# Designing a minibinder against a Nitrososphaerota protein-glutamate O-methyltransferase

An arginine, set beside a second one on a helix, was the most distinctive residue of the site on this protein-glutamate O-methyltransferase from Nitrososphaerota. Loops with a mixture of charged, polar and hydrophobic side chains made up much of the rest.

Target sequence: MSVLEAITDQQLEQIGKIMKDKIGKDLKQFKKPFLGRRITARMRSVGVVDGSEYAKILASDATEPTLLFKSFSINVTEFYRDLFVWQLISSKIIPEITKKRTALKVWSAGCASGEEPYSLAILLREALGQRSKFSVIATDISAEAIARAKKGQYLTQNIKNLTPDLVSKYLISNGNDSYTVNDSIKETVTFEQGDILSYPVDKADLITCRNVLIYYDKPAQELVFKRFHKSLVSDGYLVIGQDETMMGVESSKLFSCAFARERIYKNTTPEVRQQ

The starting design, a helical minibinder of 94 residues: MTERERRIRERAEERARQVEERGIDPEDAILQTLDAIDNVAENLEDVIEELEDGDDEDRDELLQEARRILDRLQEHAIELELLYEILEAQQAQQ

A model of the two together, with the target as the first chain:
Amino acid sequence: MSVLEAITDQQLEQIGKIMKDKIGKDLKQFKKPFLGRRITARMRSVGVVDGSEYAKILASDATEPTLLFKSFSINVTEFYRDLFVWQLISSKIIPEITKKRTALKVWSAGCASGEEPYSLAILLREALGQRSKFSVIATDISAEAIARAKKGQYLTQNIKNLTPDLVSKYLISNGNDSYTVNDSIKETVTFEQGDILSYPVDKADLITCRNVLIYYDKPAQELVFKRFHKSLVSDGYLVIGQDETMMGVESSKLFSCAFARERIYKNTTPEVRQQ
Amino acid sequence: MTERERRIRERAEERARQVEERGIDPEDAILQTLDAIDNVAENLEDVIEELEDGDDEDRDELLQEARRILDRLQEHAIELELLYEILEAQQAQQ
Repeated sequence: MSVLEAITDQQLEQIGKIMKDKIGKDLKQFKKPFLGRRITARMRSVGVVDGSEYAKILASDATEPTLLFKSFSINVTEFYRDLFVWQLISSKIIPEITKKRTALKVWSAGCASGEEPYSLAILLREALGQRSKFSVIATDISAEAIARAKKGQYLTQNIKNLTPDLVSKYLISNGNDSYTVNDSIKETVTFEQGDILSYPVDKADLITCRNVLIYYDKPAQELVFKRFHKSLVSDGYLVIGQDETMMGVESSKLFSCAFARERIYKNTTPEVRQQ
Repeated sequence: MTERERRIRERAEERARQVEERGIDPEDAILQTLDAIDNVAENLEDVIEELEDGDDEDRDELLQEARRILDRLQEHAIELELLYEILEAQQAQQ
């Protein structure tokens, strides 16, 4: 039995109803162990050991629902996470897309503190040139993550996969092992708070949704892939995280695997009706 | 507290200081690692169910190995949860 898991299914359902009522957030889309850990951590922070007592605190305290929801943020990431994936995007995917289009739209879905969308922007600027036209749309369900991403400030460990040349071109040193993404990159990225299940993006050439889906249950993942299929152009690309798979997801039929090791998938055309 | 438990605690405390100096929140890192273990365990459980319903030649041997791996994942999760508690207790004292 997990030391962090002390929540029954009934208590989890009770907490979920309170969270929906208090701040309008639907927790049913997330996996139960993920929720259980965050709830148990908050319970310890407020000094209770019983999930029903915690539910009473959620119902009566003005700030605890927000604090619980903030604890669902994933804040551990870096620029060019899994560098070999980004090398393949640069060498194979971007050249393929640019054969057909002169301006690109890219969606970083679940962008966290911004390392991923800024990585996309740097990669695109390098591949397409300094006068190139592209836009990166970056969304995350966490307002706090979006606020941090807009500042574009990072420590040395967050940028360790950037070469010194890229750092000198696109980041400004703040001193104390801290860096800020420069304005030429920031202006290519639009940050919005948004749920990947509802945020509207149309005609994207590339979607990255990496290291996010593992927190969603299978029915929610089905909906996400259906939305990505509609959001992508017919020959657009989807990149998911190294710890993620489309295996066991019905909506995976909407994509063909382009590079299995890198978790890169190509969108398909609408299914042709058989006679 | 046993001597082994004290050594584990001392190592966790030192690691936590090193991570804080580098700007990583060690509690968040542990929770993220636990989430990844759950994802792998869930995928392995799906494999086990498929093998139980199937007719693979080496079914019994594969099931035994898959269940052994699942048990080891759960053991590691417990160890990480203990590390989380140690780090959380350090934060409460400061």

Structures and outcomes alike were computed, not measured, so each effect on binding is at best a plausible guess. A script chose the mutations and applied them to the best design so far, called the baseline. All mutations were in the binder.

## 1. D46S

Serine replaced D46 on binder helix 2, whose contacts were unknown because the starting design could not be placed reliably on the target. The design ranked about the same and was set aside. S46 found no consistent partner.

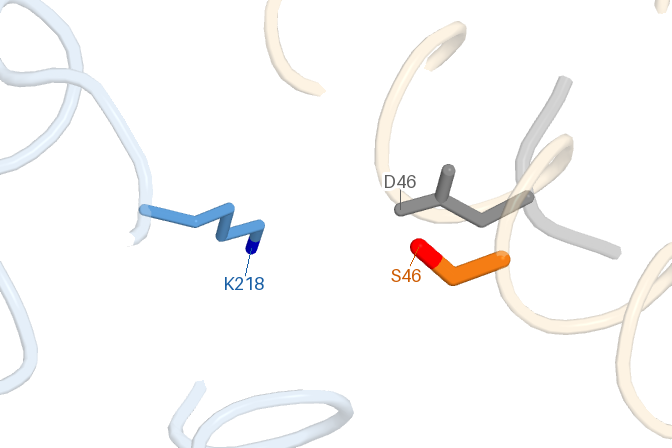
D46S near target K218, with the old side chain gray, the new one orange and target residues blue, as in all close-ups. Dashes in these pictures mark polar contacts in a single prediction; a bond that most other predictions lack is treated as absent in the text.

## 2. A29G and E81D

A29G removed a methyl group from helix 2 and E81D shortened an acid on helix 3, neither position having defined contacts. Predicted binding was essentially unchanged, and the baseline stayed. The binder's placement remained uncertain, leaving no contacts to interpret.

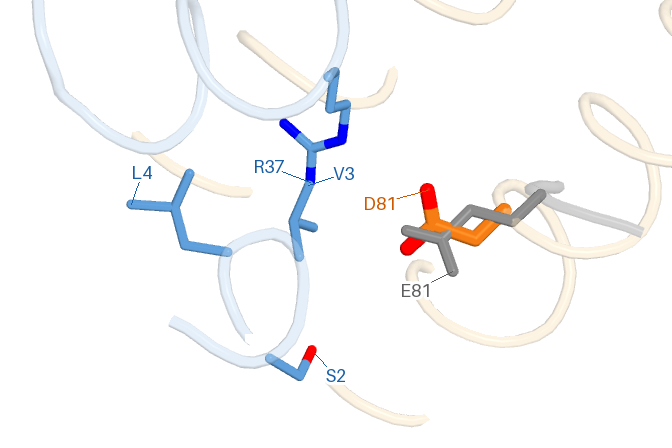
E81D with target S2, V3, L4 and R37.

## 3. N39R and E42D

On helix 2, N39R added a long, positive side chain and E42D shortened an acid. Neither original residue had an assignable partner. The pair ranked worse and was dropped. This design also lacked a reliable placement, so contacts could not explain the loss.

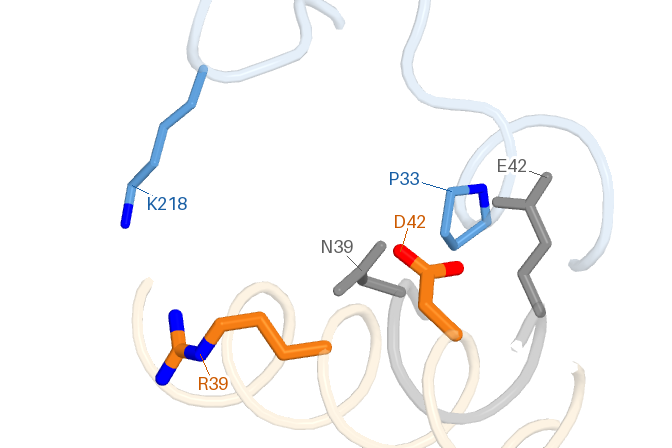
N39R and E42D near target P33 and K218, with the old binder laid onto the new pose.

## 4. L31F

L31 on helix 2, likewise without known contacts, became phenylalanine. The mutation was predicted to boost binding, and this design became the baseline. F31 lay against target L4, R37, R38 and A41. A flat ring can cover the hydrocarbon stems of arginines, which may have helped the binder settle on this patch.

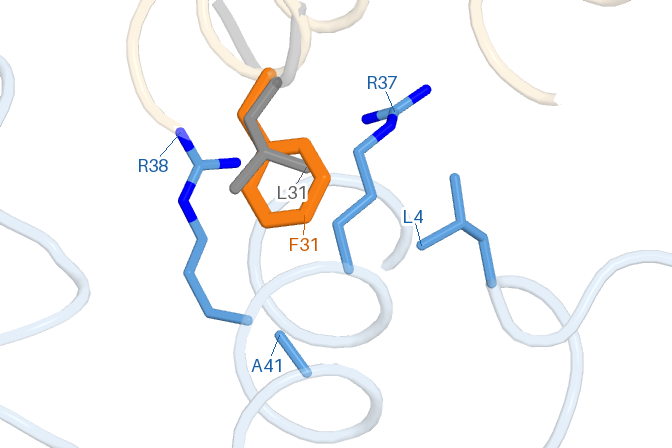
L31F with target L4, R37, R38 and A41.

## 5. Q18R

Arginine replaced Q18, a helix 1 residue with no persistent contact. The ranking hardly moved, and the mutation was not kept. R18 did not engage the target either, probably because it was out of reach in this pose. Elsewhere, binder Q32 lost its packing against target V76.

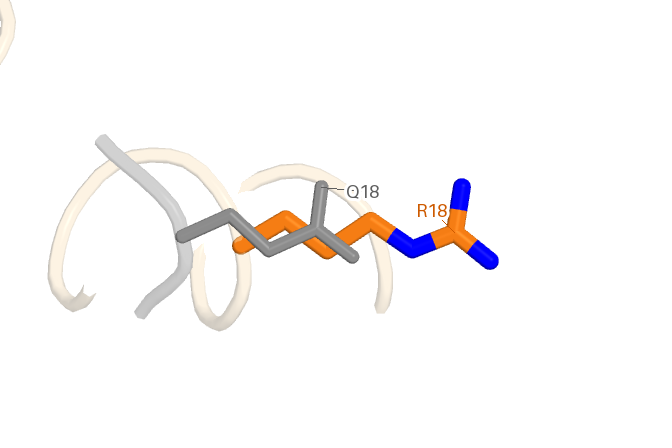
Q18R, with no target residue close enough to draw.

## 6. E85P

E85 on helix 3, which only grazed target M1, S2 and V3, was changed to proline. This was predicted to impair binding and was discarded. The binder no longer had a dependable placement. Proline lacks the backbone hydrogen that a helix uses for bonding, so a disturbed helix seemed a likelier cause than the loss of such faint contacts.

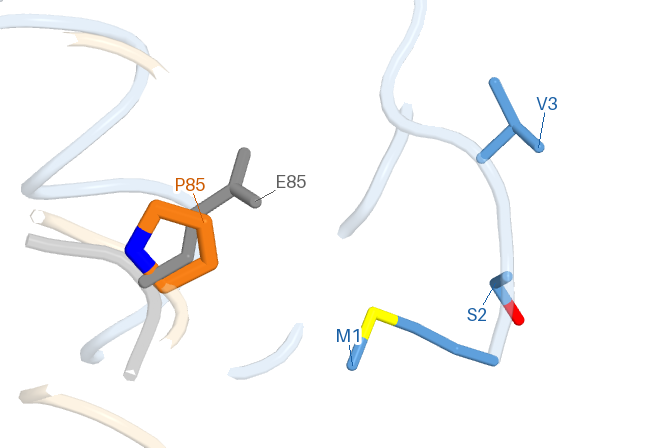
E85P beside target M1, S2 and V3.

## 7. D35E and E42Y

Two acids on helix 2 changed together, D35 to glutamate and E42 to tyrosine. D35 had formed salt bridges with target R37 and R38 and rested on Y215, while E42 had paired with target K31. The design ranked far worse and was rejected. Its pose became uncertain, perhaps because both sets of charge pairs were disturbed, although this design alone could not divide the blame.

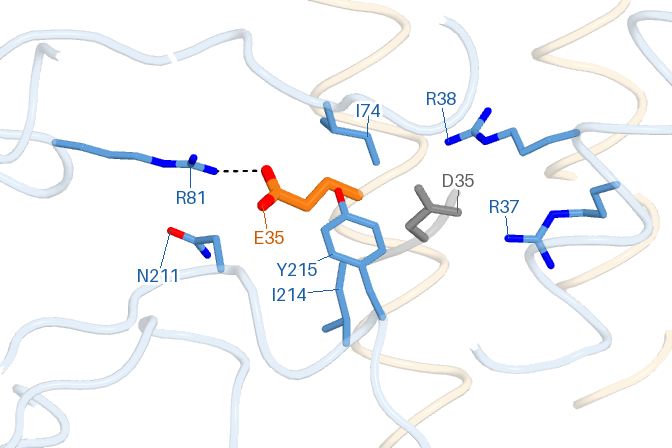
D35E among target residues including R37, R38, I214 and Y215.

## 8. F31M and A36L

F31M replaced the ring lying on target L4, R37, R38 and A41, and A36L enlarged an alanine that brushed target I214 and D243. The result ranked level with the baseline, which was retained.

In a shifted pose, M31 kept only R37 and R38, while L36 packed against I214 and D243. Binder E81 and Y84 left target L4, and E81 paired with R37. These gains and losses may have cancelled out.

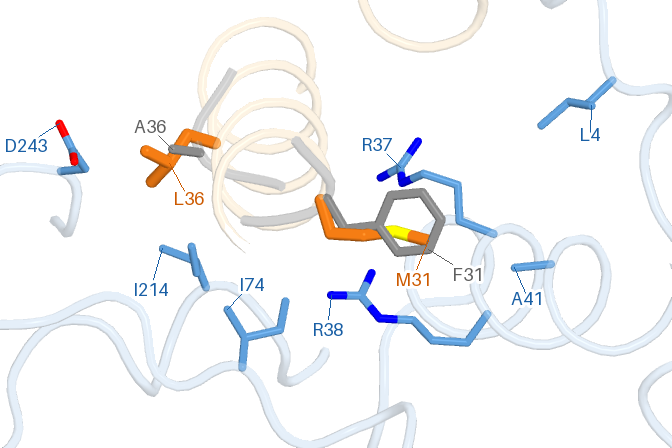
F31M and A36L with target residues including R37, R38, A41, I214 and D243.

## 9. E42Y

This time E42Y came alone, removing the acid that paired with target K31. It was predicted to diminish binding and was not adopted. The binder could not be placed with confidence, plausibly because neutral tyrosine could not replace the salt bridge. The loss was smaller than in design 7, suggesting that D35E had done additional harm there despite keeping its charge.

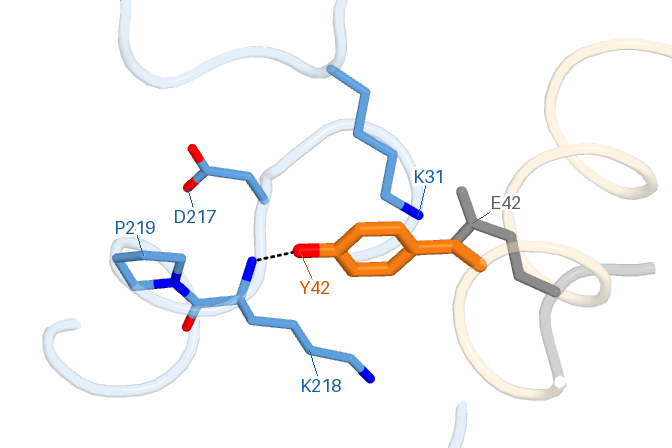
E42Y with target K31, D217, K218 and P219.

## 10. V40L and D46S

V40L and D46S altered two helix 2 residues that had made no lasting contact with the target. Together they ranked far better, giving a new baseline.

The pose shifted, with L40 against target D243 and S46 against target G248. On helix 1, E21 paired with target K160, R22 met target E78, and R15 came near the like-charged target R81. Binder F31, E81 and Y84 all left target L4.

Leucine's longer reach and the removal of a charge beside G248 may both have suited this arrangement. D46S had been neutral in design 1, but that was before F31 was present, so neither mutation could take sole credit.

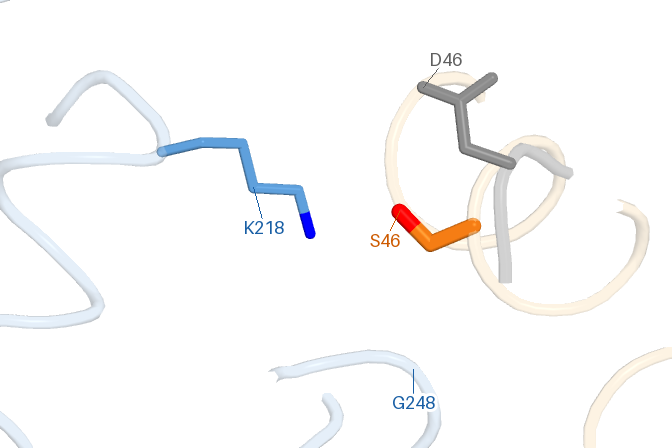
D46S with target K218 and G248, the old binder superimposed on the new pose.

## 11. R22Y

Tyrosine replaced R22 on helix 1. The arginine had packed against target E78 and Q157, with a salt bridge to the former and a backbone hydrogen bond with the latter. The design ranked worse, so R22 stayed.

Y22 leaned on target L155 and hydrogen-bonded to N158, and binder I24 gained target N75. However, binder E21 lost target K160, and binder Q32 lost target V76 and Y215. The ring's new contacts apparently did not repay this wider disruption.

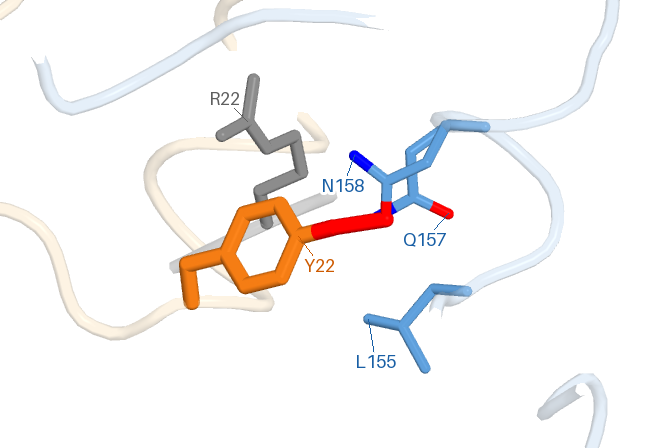
R22Y with target L155, Q157 and N158, the old binder overlaid on the new pose.

## 12. R22K

The same arginine, engaged with target E78 and Q157, next became lysine. No real change in binding was predicted, and the baseline stood. K22 still touched Q157 but not E78, and binder D35 came away from target I214. The E78 salt bridge thus looked dispensable here, and a flexible, positive side chain seemed to fit more easily than a ring.

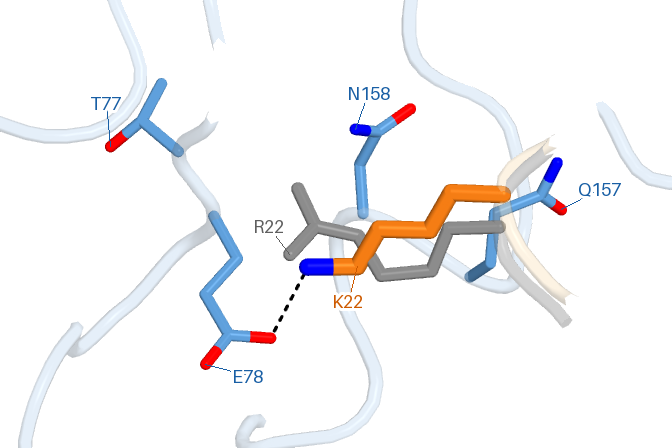
R22K with target T77, E78, Q157 and N158.

## 13. E42P and R68E

E42P put proline in place of the acid paired with target K31. R68E reversed a helix 3 charge that had sat close to the equally positive target R263. The combination was predicted to impair binding and was abandoned.

E68 formed a salt bridge with R263, whereas P42 had no stable contact. Losing K31 and straining helix 2 probably outweighed the new pair, though R68E was never tested alone.

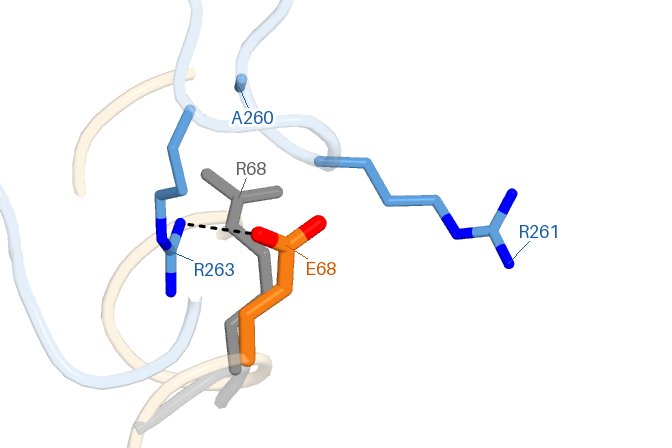
R68E with target A260, R261 and R263.

## 14. I24A and A29V

I24A trimmed a loop residue that rested on target V76, while A29V enlarged a helix 2 residue that just reached the same valine. Binding was predicted to diminish sharply, and neither mutation was kept.

V29 now packed against V76, which A24 hardly reached. Binder E21 and R22 lost contacts with target K160 and E78, while binder E42, E81 and Y84 gained target K218, R37 and R44, respectively. Moving the bulk around V76 may have pulled helix 1 off its partners.

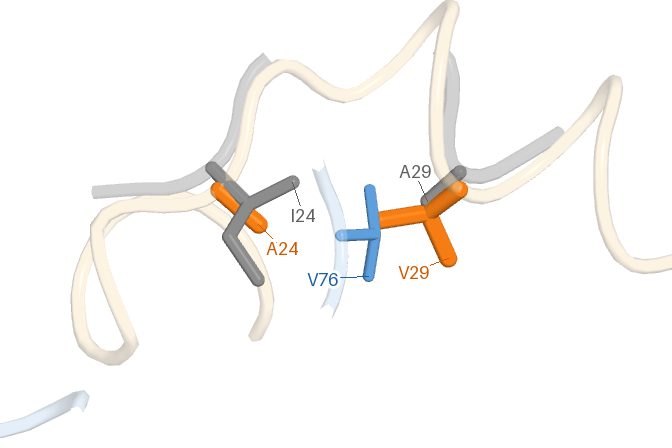
I24A and A29V around target V76.

## 15. D28F and F31L

D28F added a ring at a helix 2 position with no regular partner, and F31L removed the ring lying on target R37, R38 and A41. The design ranked alongside the baseline without replacing it.

F28 reached target I74, and L31 held both arginines but not A41. Binder R22, D35 and D38 lost packing against target E78, I214 and P33, respectively. Either the new ring compensated, or F31 mattered less in this pose than in design 4.

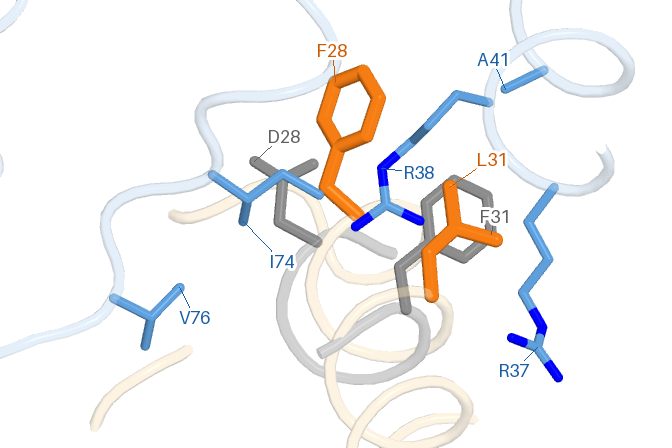
D28F and F31L with target R37, R38, A41, I74 and V76.

## 16. Q18R and Q32E

Two glutamines took on charges through Q18R and Q32E. Q18 had skimmed target E78, while Q32 had packed against target V76 and hydrogen-bonded to Y215. The pair was predicted to improve binding and was carried forward.

R18 formed a salt bridge with E78, and E32 formed one with target R81 while keeping V76. Binder D28 and F31 also gained target I74. Matching the target's local charges was the likely benefit. Q18R had made no difference in design 5, before the pose shifted, and its share here was not isolated.

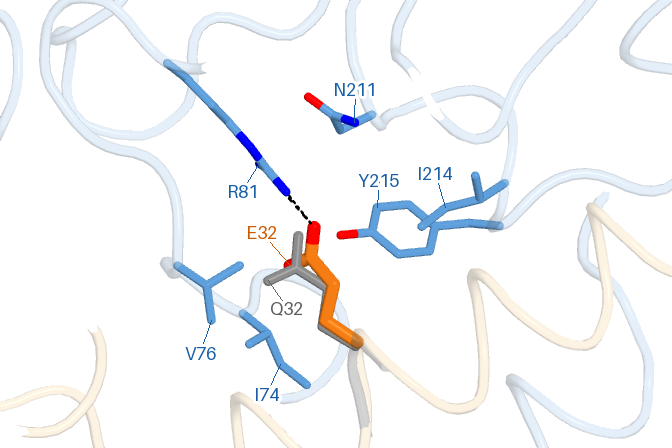
Q32E with target residues including I74, V76, R81 and Y215.

## 17. L62I and E65Q

On helix 3, L62I reshaped a side chain that lay against target M247. E65Q neutralized an acid that also touched M247, hydrogen-bonded to target T245 and paired with target R263. This design ranked far worse, leaving the baseline in place.

Neither new residue held a contact. The pose shifted, and binder R18 and R22 lost their interactions with target E78 and Q157. New contacts elsewhere, such as binder E81 with target L4, did not make up for this. The original pair probably anchored that side of the interface, although their roles were not separated.

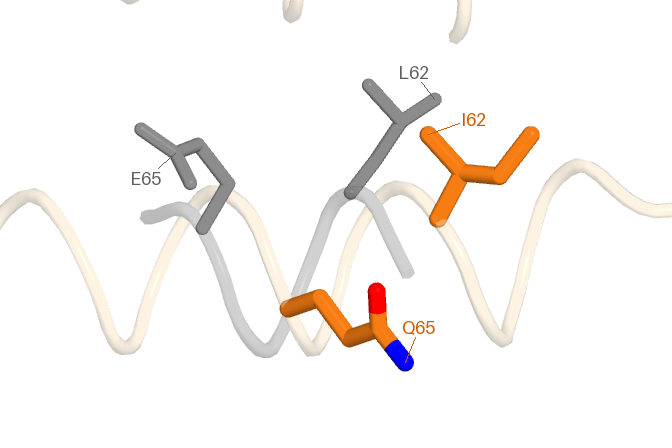
L62I and E65Q, with the old binder laid onto the new pose and no target residue near enough to draw.

## The final design

Design 16 was the best overall, carrying Q18R, L31F, Q32E, V40L and D46S. It ranked far better than the start, and its interface was predicted with confidence.

Final sequence: MTERERRIRERAEERARRVEERGIDPEDAIFETLDAIDNLAENLESVIEELEDGDDEDRDELLQEARRILDRLQEHAIELELLYEILEAQQAQQ

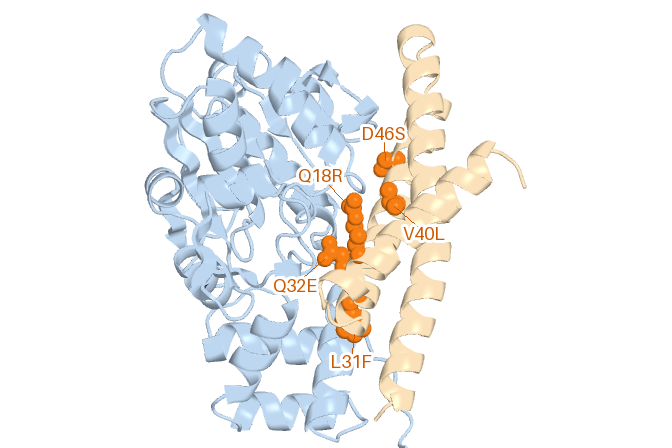
The final complex, with the target pale blue, the binder pale orange and side chains that differ from the start as orange spheres.

## What this target wanted from a binder

The predictions favored an acidic helix 2 facing the target's basic residues: binder D35 against target R37 and R38, E42 against K31, and E32 against R81. They also favored a large hydrophobic residue at binder position 31, preferably phenylalanine, over the arginine stems, and the combination of binder L40 at target D243 with a small, neutral S46 at G248.

On one flank, the preferred designs placed flexible, positive side chains at binder positions 18 and 22 near target E78 and Q157, with bulky binder I24 on target V76. On the other, they kept binder L62 on target M247 and acidic binder E65 at target T245 and R263.

The predictions argued against helical prolines, tyrosine at position 22 and replacing E42. Designs containing D35E, I24A with A29V, or L62I with E65Q ranked far worse, so even conservative mutations at these contacts deserved caution.